Target, a HEPN domain-containing protein from Bacteroidales: MSLSNEERKAIVEFRIEKALRAYEQAKGVLPLGYWETIANRLYYAAYNAVSALLIANGDNAQTHAGVTHLFGMRFVNTGICSKDDGRLYHKLFTMRQTGDYDDTYGLSDIDVLPLVEPAGEFIKKIVDMAKEKLLDLPDSHDE

Starting nanobody, numbered sequentially along its chain: QVQLVESGGGLVQPGRSLRLSCAASGYIPSNEMMAWYRQAPGKQRELVASIIFDGSTLYADSVKGRFTISRDNGKNTVYLQMNSLKPEDTAVYYCNVVFDGYWGQGTQVTVSS

This is the structural model for those sequences.
Amino acid sequence: MSLSNEERKAIVEFRIEKALRAYEQAKGVLPLGYWETIANRLYYAAYNAVSALLIANGDNAQTHAGVTHLFGMRFVNTGICSKDDGRLYHKLFTMRQTGDYDDTYGLSDIDVLPLVEPAGEFIKKIVDMAKEKLLDLPDSHDE
Amino acid sequence: QVQLVESGGGLVQPGRSLRLSCAASGYIPSNEMMAWYRQAPGKQRELVASIIFDGSTLYADSVKGRFTISRDNGKNTVYLQMNSLKPEDTAVYYCNVVFDGYWGQGTQVTVSS
Repeated sequence: MSLSNEERKAIVEFRIEKALRAYEQAKGVLPLGYWETIANRLYYAAYNAVSALLIANGDNAQTHAGVTHLFGMRFVNTGICSKDDGRLYHKLFTMRQTGDYDDTYGLSDIDVLPLVEPAGEFIKKIVDMAKEKLLDLPDSHDE
Repeated sequence: QVQLVESGGGLVQPGRSLRLSCAASGYIPSNEMMAWYRQAPGKQRELVASIIFDGSTLYADSVKGRFTISRDNGKNTVYLQMNSLKPEDTAVYYCNVVFDGYWGQGTQVTVSS
């Protein structure tokens, strides 16, 4: 067995804390208008929330690509999460600051500000789902 | 309104190759996550391969090393190169836009002596 239920719960709770902290960081930077930083924090918050959900669901997701594949396949394609949830995650993923595409240029408030509140709603939804899955885990002593 | 049309299926002998294509009509977000699924008679639909936003790929264990997913960004088309085909690969193969839930009609692949 790779992870005990207690180890899994601890990892999930740590990922949730990182997600919520990253979202608070994004909001805290809003008055400064560093839109690329804000977009990066929104993505990181969403990534950690989804990672928590996947780990709570018994999945092994250790990379950004792995998290994206599993989220799409397990939650969006099945209809458990909406198409709007999937499109938001896609947009946050593509806006993160990696510089992999030639058409990347600086982000502005027009690009990022509309995502702040939807990202918060998404993160809360995903975190709640992860917490619900933790309640379904058997105690480690019952293994 | 997105329509996905798979092509390239057929009847082949074990050990041979096929290349499936999935052409999308209508709007799909740039570099959207695309996947190939398959469904054999009496079985649940299963993931075969996927390609995500940055071109990273993932494969089912049963096809790793034999199948390759790729896409042509300019043609809105996704491919599945299937090498060293086995009878166990016999199925209807479906193309899917994962984050929007669009599915093609499927193309039959039959691997038989």

All structures and binding outcomes here were computed, not measured, with each design judged on its predicted interface.

## Mutant 1: M33L

M33L, in the binder's CDR1, made the modelled interaction much weaker than in the starting design. Met33 had rested against the target's His69, whereas the leucine variant could not be placed reliably on the target. A branched side chain may fit poorly where flexible methionine could adapt.

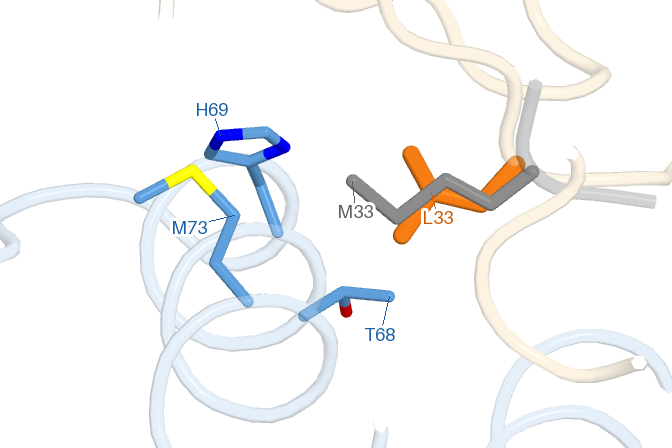
M33L, with the old side chain gray, the new one orange, and target residues Thr68, His69 and Met73 blue. Dashes in these pictures mark polar contacts in a single prediction; some don't hold up in repeat predictions, and the text doesn't count them.

## Mutant 2: I52V

The modelled interface deteriorated with I52V in CDR2. Ile52 had lain across the target's helical residues Ala65, Thr68 and His69. Valine gave no dependable model of the complex, but being one carbon smaller, it probably covered that surface less fully.

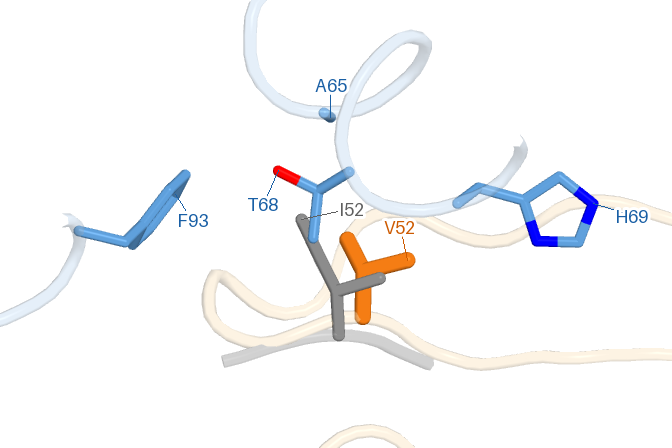
I52V beside target residues Ala65, Thr68, His69 and Phe93.

## Mutant 3: F53H

F53H, also in CDR2, was expected to hurt binding. Phe53 had nestled against the target's Thr68, His90 and Phe93, and with histidine the binder's placement became uncertain. This partly aromatic patch may prefer a larger, less polar ring. The starting design remained the best so far.

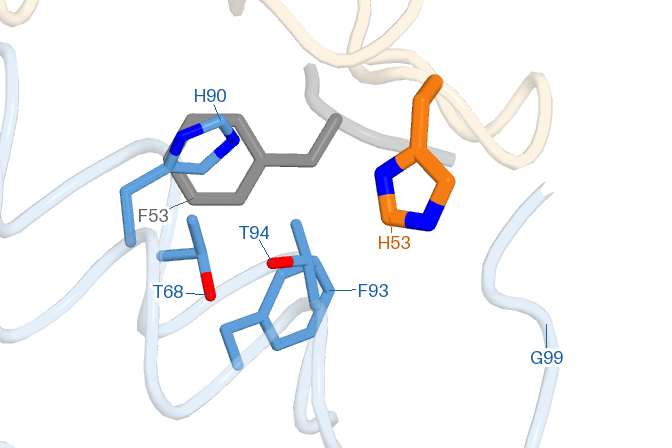
F53H among target residues Thr68, His90, Phe93 and Thr94.

## Mutant 4: D100W

With D100W in CDR3, the modelled interface improved. Asp100 had formed a salt bridge with the target's Arg87 and a backbone hydrogen bond with its Lys83. Tryptophan gave up both and lay against Arg87, suggesting that this arginine offered a useful surface for a broad aromatic ring.

Elsewhere, binder Phe99 gained a backbone hydrogen bond to Arg87, binder Met33 reached target Gly72, and binder Phe53 exchanged target Thr68 for Thr94. These adjustments may have contributed too. D100W was carried forward.

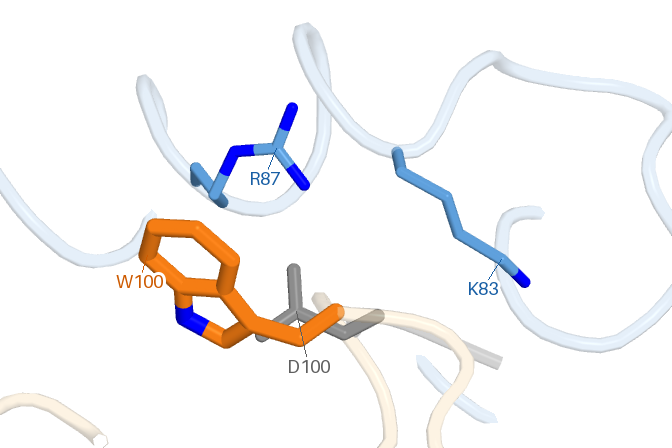
D100W next to target residues Lys83 and Arg87.

## Mutant 5: I51L

I51L in CDR2 greatly weakened the modelled interaction relative to the D100W design. Ile51 had only grazed the target's His69, yet leucine left the complex without a reliable arrangement. So slight a contact does not explain the loss; the isoleucine may instead support the shape of CDR2.

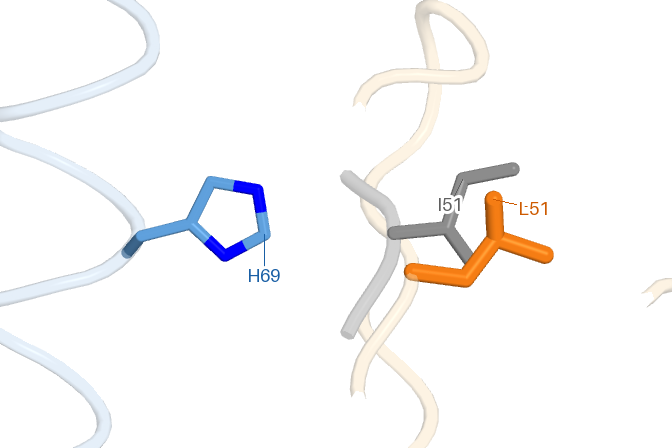
I51L near the target's His69.

## Mutant 6: L58P

The modelled interface deteriorated sharply with L58P, at the end of CDR2. Leu58 had leaned on the target's His69, and no trustworthy placement emerged for the mutant. Proline restricts the backbone and lacks an amide hydrogen, so it may have distorted the strand as well as removing leucine's contact.

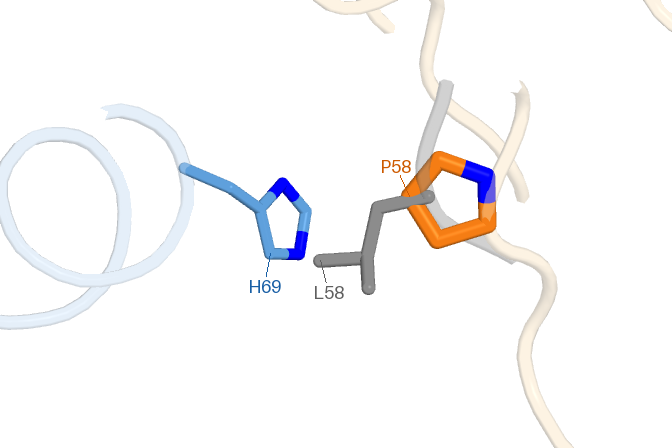
L58P alongside the target's His69.

## Mutant 7: E32T

E32T in CDR1 made the modelled interaction weaker. Glu32 had hydrogen-bonded to the target's His90, which threonine scarcely reached, probably because it is shorter. Binder Phe99 picked up a contact with target Thr68 but lost its backbone hydrogen bond to target Arg87.

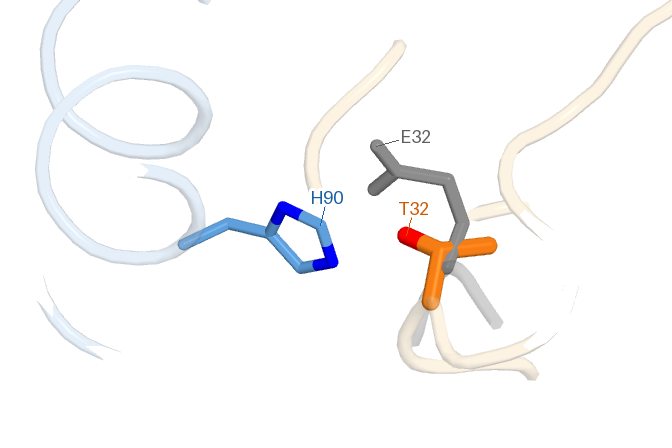
E32T shown with the target's His90.

## Mutant 8: N96Y

N96Y, at the base of CDR3, was expected to hurt binding severely. Asn96 had made a hydrogen bond with the target's Asn77, while the tyrosine variant had no convincing bound position. A bulky ring may be hard to accommodate in place of the compact amide.

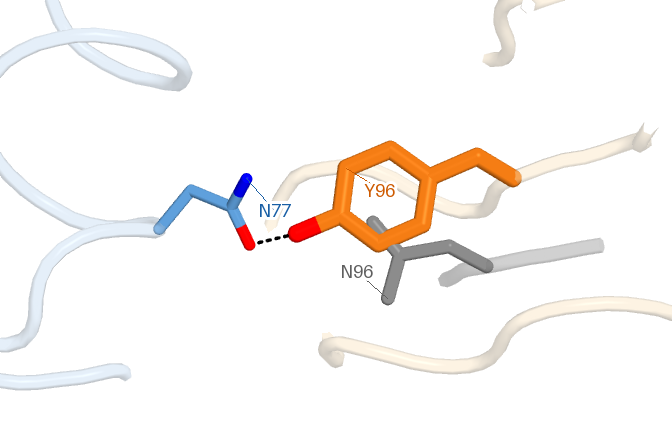
N96Y beside the target's Asn77.

## Mutant 9: N96S

N96S put a smaller residue at the same position, and the modelled interaction became much weaker. Serine only brushed the target's Asn77, without the hydrogen bond. Binder Trp103 came against Asn77, but binder Met33 lost target Gly72, and binder Phe99 lost its backbone bond to target Arg87. Polarity apparently was not enough without asparagine's reach.

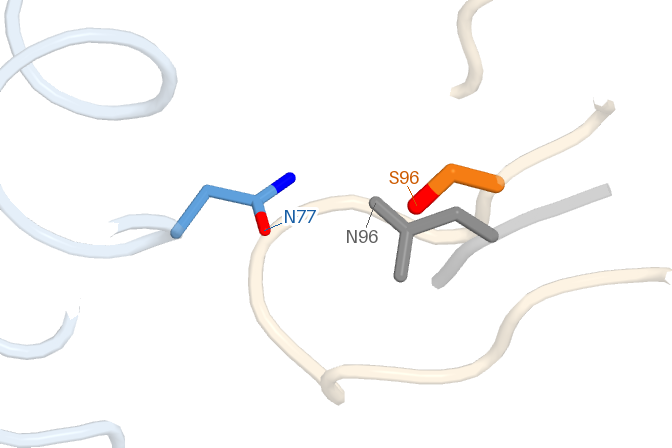
N96S near the target's Asn77.

## Mutant 10: E32F

The modelled interface deteriorated with E32F. The hydrogen bond to the target's His90 disappeared, and phenylalanine found no lasting partner, so the added hydrophobic surface seemingly went unused. Binder Leu47 moved from target Met73 to His69, and binder Phe99 gained target Thr68 and Phe71. The binder's Met33 and Ile52 lost target Gly72 and His69, respectively.

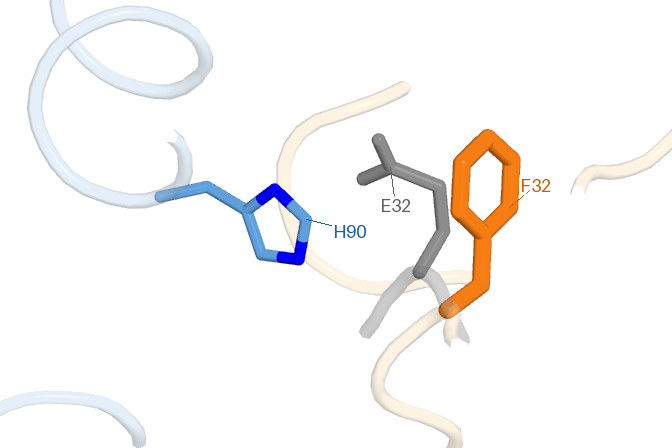
E32F next to the target's His90.

## Mutant 11: I51V

I51V was expected to hurt binding considerably. The faint contact between Ile51 and the target's His69 vanished, and binder Met33 no longer met target Gly72. These changes seem small for such a loss, but together with I51L they suggest that isoleucine's exact shape helps position its neighbors. The best design so far still carried only D100W.

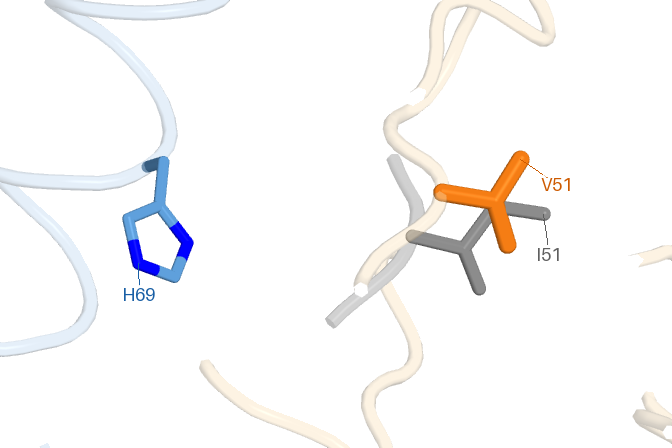
I51V shown with the target's His69.

## Mutant 12: S56D

S56D in CDR2 made the modelled interaction stronger. Ser56 had offered a backbone hydrogen bond to the target's His69. Aspartate kept it, added a further hydrogen bond to that histidine, and settled against target Ala65. A carboxylate is a good acceptor for a histidine ring's NH, which plausibly explains the gain. S56D joined D100W in the best design so far.

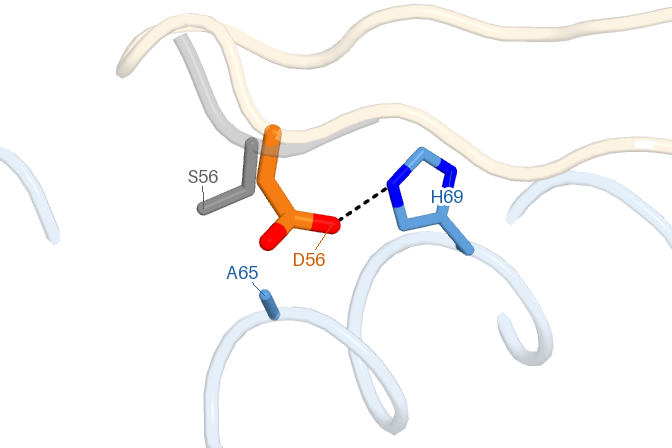
S56D beside target residues Ala65 and His69.

## Mutant 13: F99L

With F99L in CDR3, the modelled interface deteriorated greatly compared with the doubly substituted design. Phe99 had spanned the target's Gly72 and Val76 on one side and Gly86 and His90 on the other. Leucine kept the latter pair and the backbone bond to target Arg87, and also rested on that arginine, but lost Gly72 and Val76. Glycines leave room on a helix surface, and filling it here probably takes the larger ring.

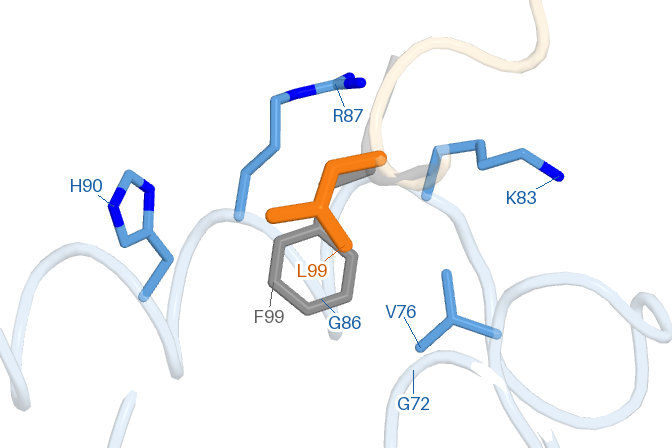
F99L amid target residues Gly72, Val76, Gly86, Arg87 and His90.

## Mutant 14: V98S

V98S, also in CDR3, weakened the modelled interaction. Val98 had touched the target's Gly72 and Asn77; serine stayed against Asn77 and formed a hydrogen bond between their backbones, but left Gly72. Binder Glu32 gained packing and a hydrogen bond with target His90, while binder Phe53 shifted from target Thr94 to Thr68. Binder Phe99 lost both His90 and its backbone bond to target Arg87. The new polar contacts apparently could not repay these losses.

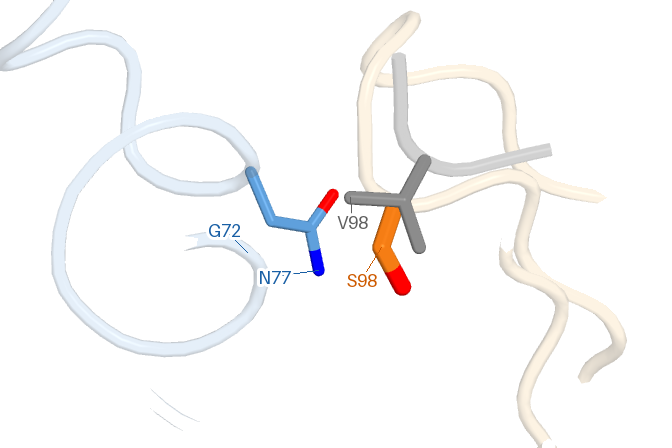
V98S alongside target residues Gly72 and Asn77.

## Mutant 15: N96Y

N96Y, now in a design containing S56D, made the modelled interaction far weaker. Like asparagine, tyrosine hydrogen-bonded to the target's Asn77, and it also pressed against that residue and bonded to target Lys83. These richer contacts do not explain the outcome, although all the substitutions here pointed to a preference for asparagine's size and geometry.

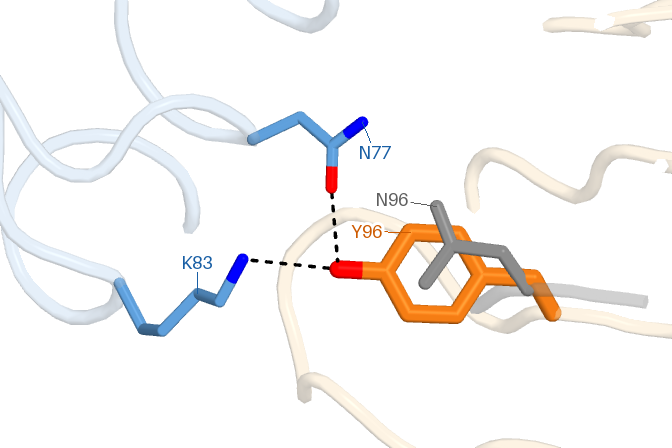
N96Y with target residues Asn77 and Lys83.

## Mutant 16: I52H

I52H was expected to hurt binding badly. Ile52 had covered the target's Ala65, Thr68 and His69, and histidine left the binding arrangement unresolved. Taken with I52V, this suggested that the site needs both the size and the aliphatic character of isoleucine.

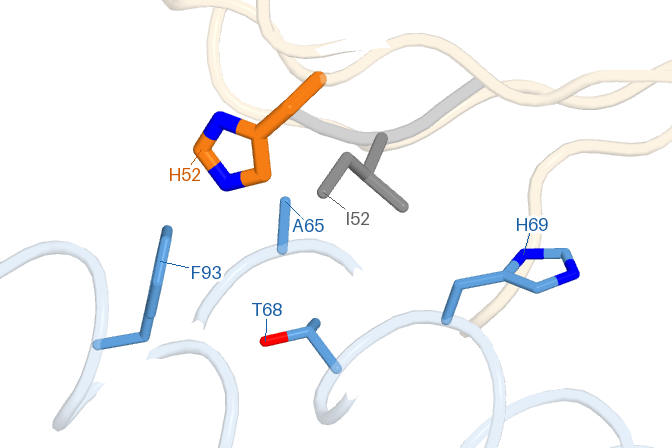
I52H among target residues Ala65, Thr68, His69 and Phe93.

## Mutant 17: E32D

E32D shortened the side chain while preserving its charge, and the modelled interface deteriorated. In the best design so far, Glu32 made only glancing contact with the target's His90, as did aspartate in the mutant. The contacts leave the difference unexplained, but negative charge alone seemed insufficient.

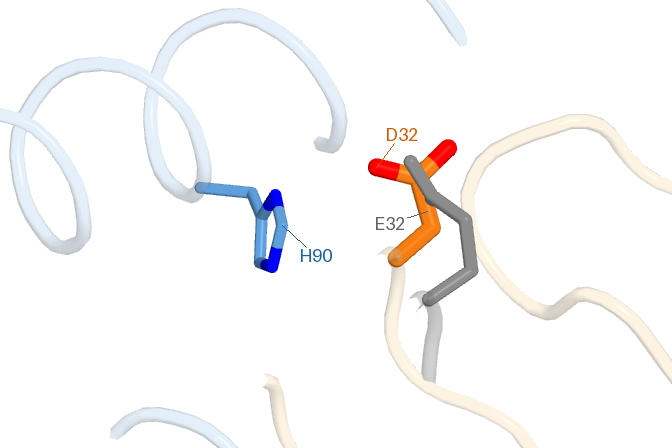
E32D near the target's His90.

## The best design and what the predictions favored

The best design overall combined S56D and D100W: QVQLVESGGGLVQPGRSLRLSCAASGYIPSNEMMAWYRQAPGKQRELVASIIFDGDTLYADSVKGRFTISRDNGKNTVYLQMNSLKPEDTAVYYCNVVFWGYWGQGTQVTVSS

Its modelled interaction was much stronger than that of the starting design, although the interface was predicted with only moderate confidence.

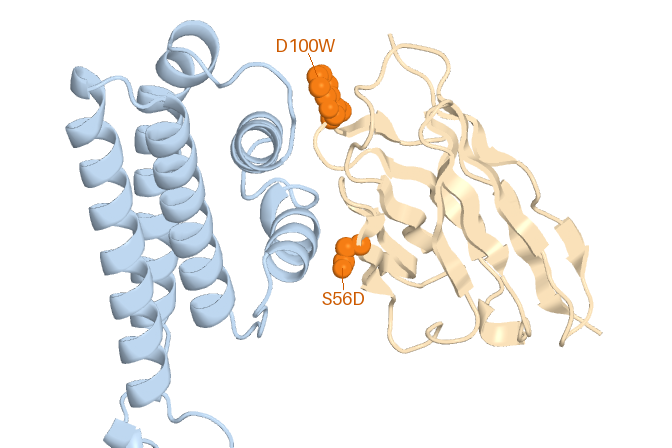
The whole final complex, with the target pale blue, the binder pale orange, and the S56D and D100W side chains as orange spheres.

Around the target's His69, the predictions favored aliphatic packing from the binder's Met33, Ile52 and Leu58, together with hydrogen bonds from its Ser50 and Asp56. They favored aromatic rings on the adjoining surface: binder Phe53 against target His90, Phe93 and Thr94, binder Phe99 between target Gly72 and Gly86, and binder Trp100 on target Arg87, even at the cost of a salt bridge. The target's Asn77 was best served by the binder's compact amide Asn96 and nonpolar Val98. In the binder's framework, Tyr37 hydrogen-bonded to target Asn77 and Leu47 met target Met73, though these positions, like Ser50, were never varied.

The predictions disfavored replacing the binder's Glu32 or Ile51 despite their light contacts, putting proline at position 58, or introducing the polar residues tried at 52, 53 and 98. Even conservative hydrophobic swaps at 33, 51, 52 and 99 were expected to hurt, so the modelled target appeared to want a close match in side-chain shape as well as chemistry.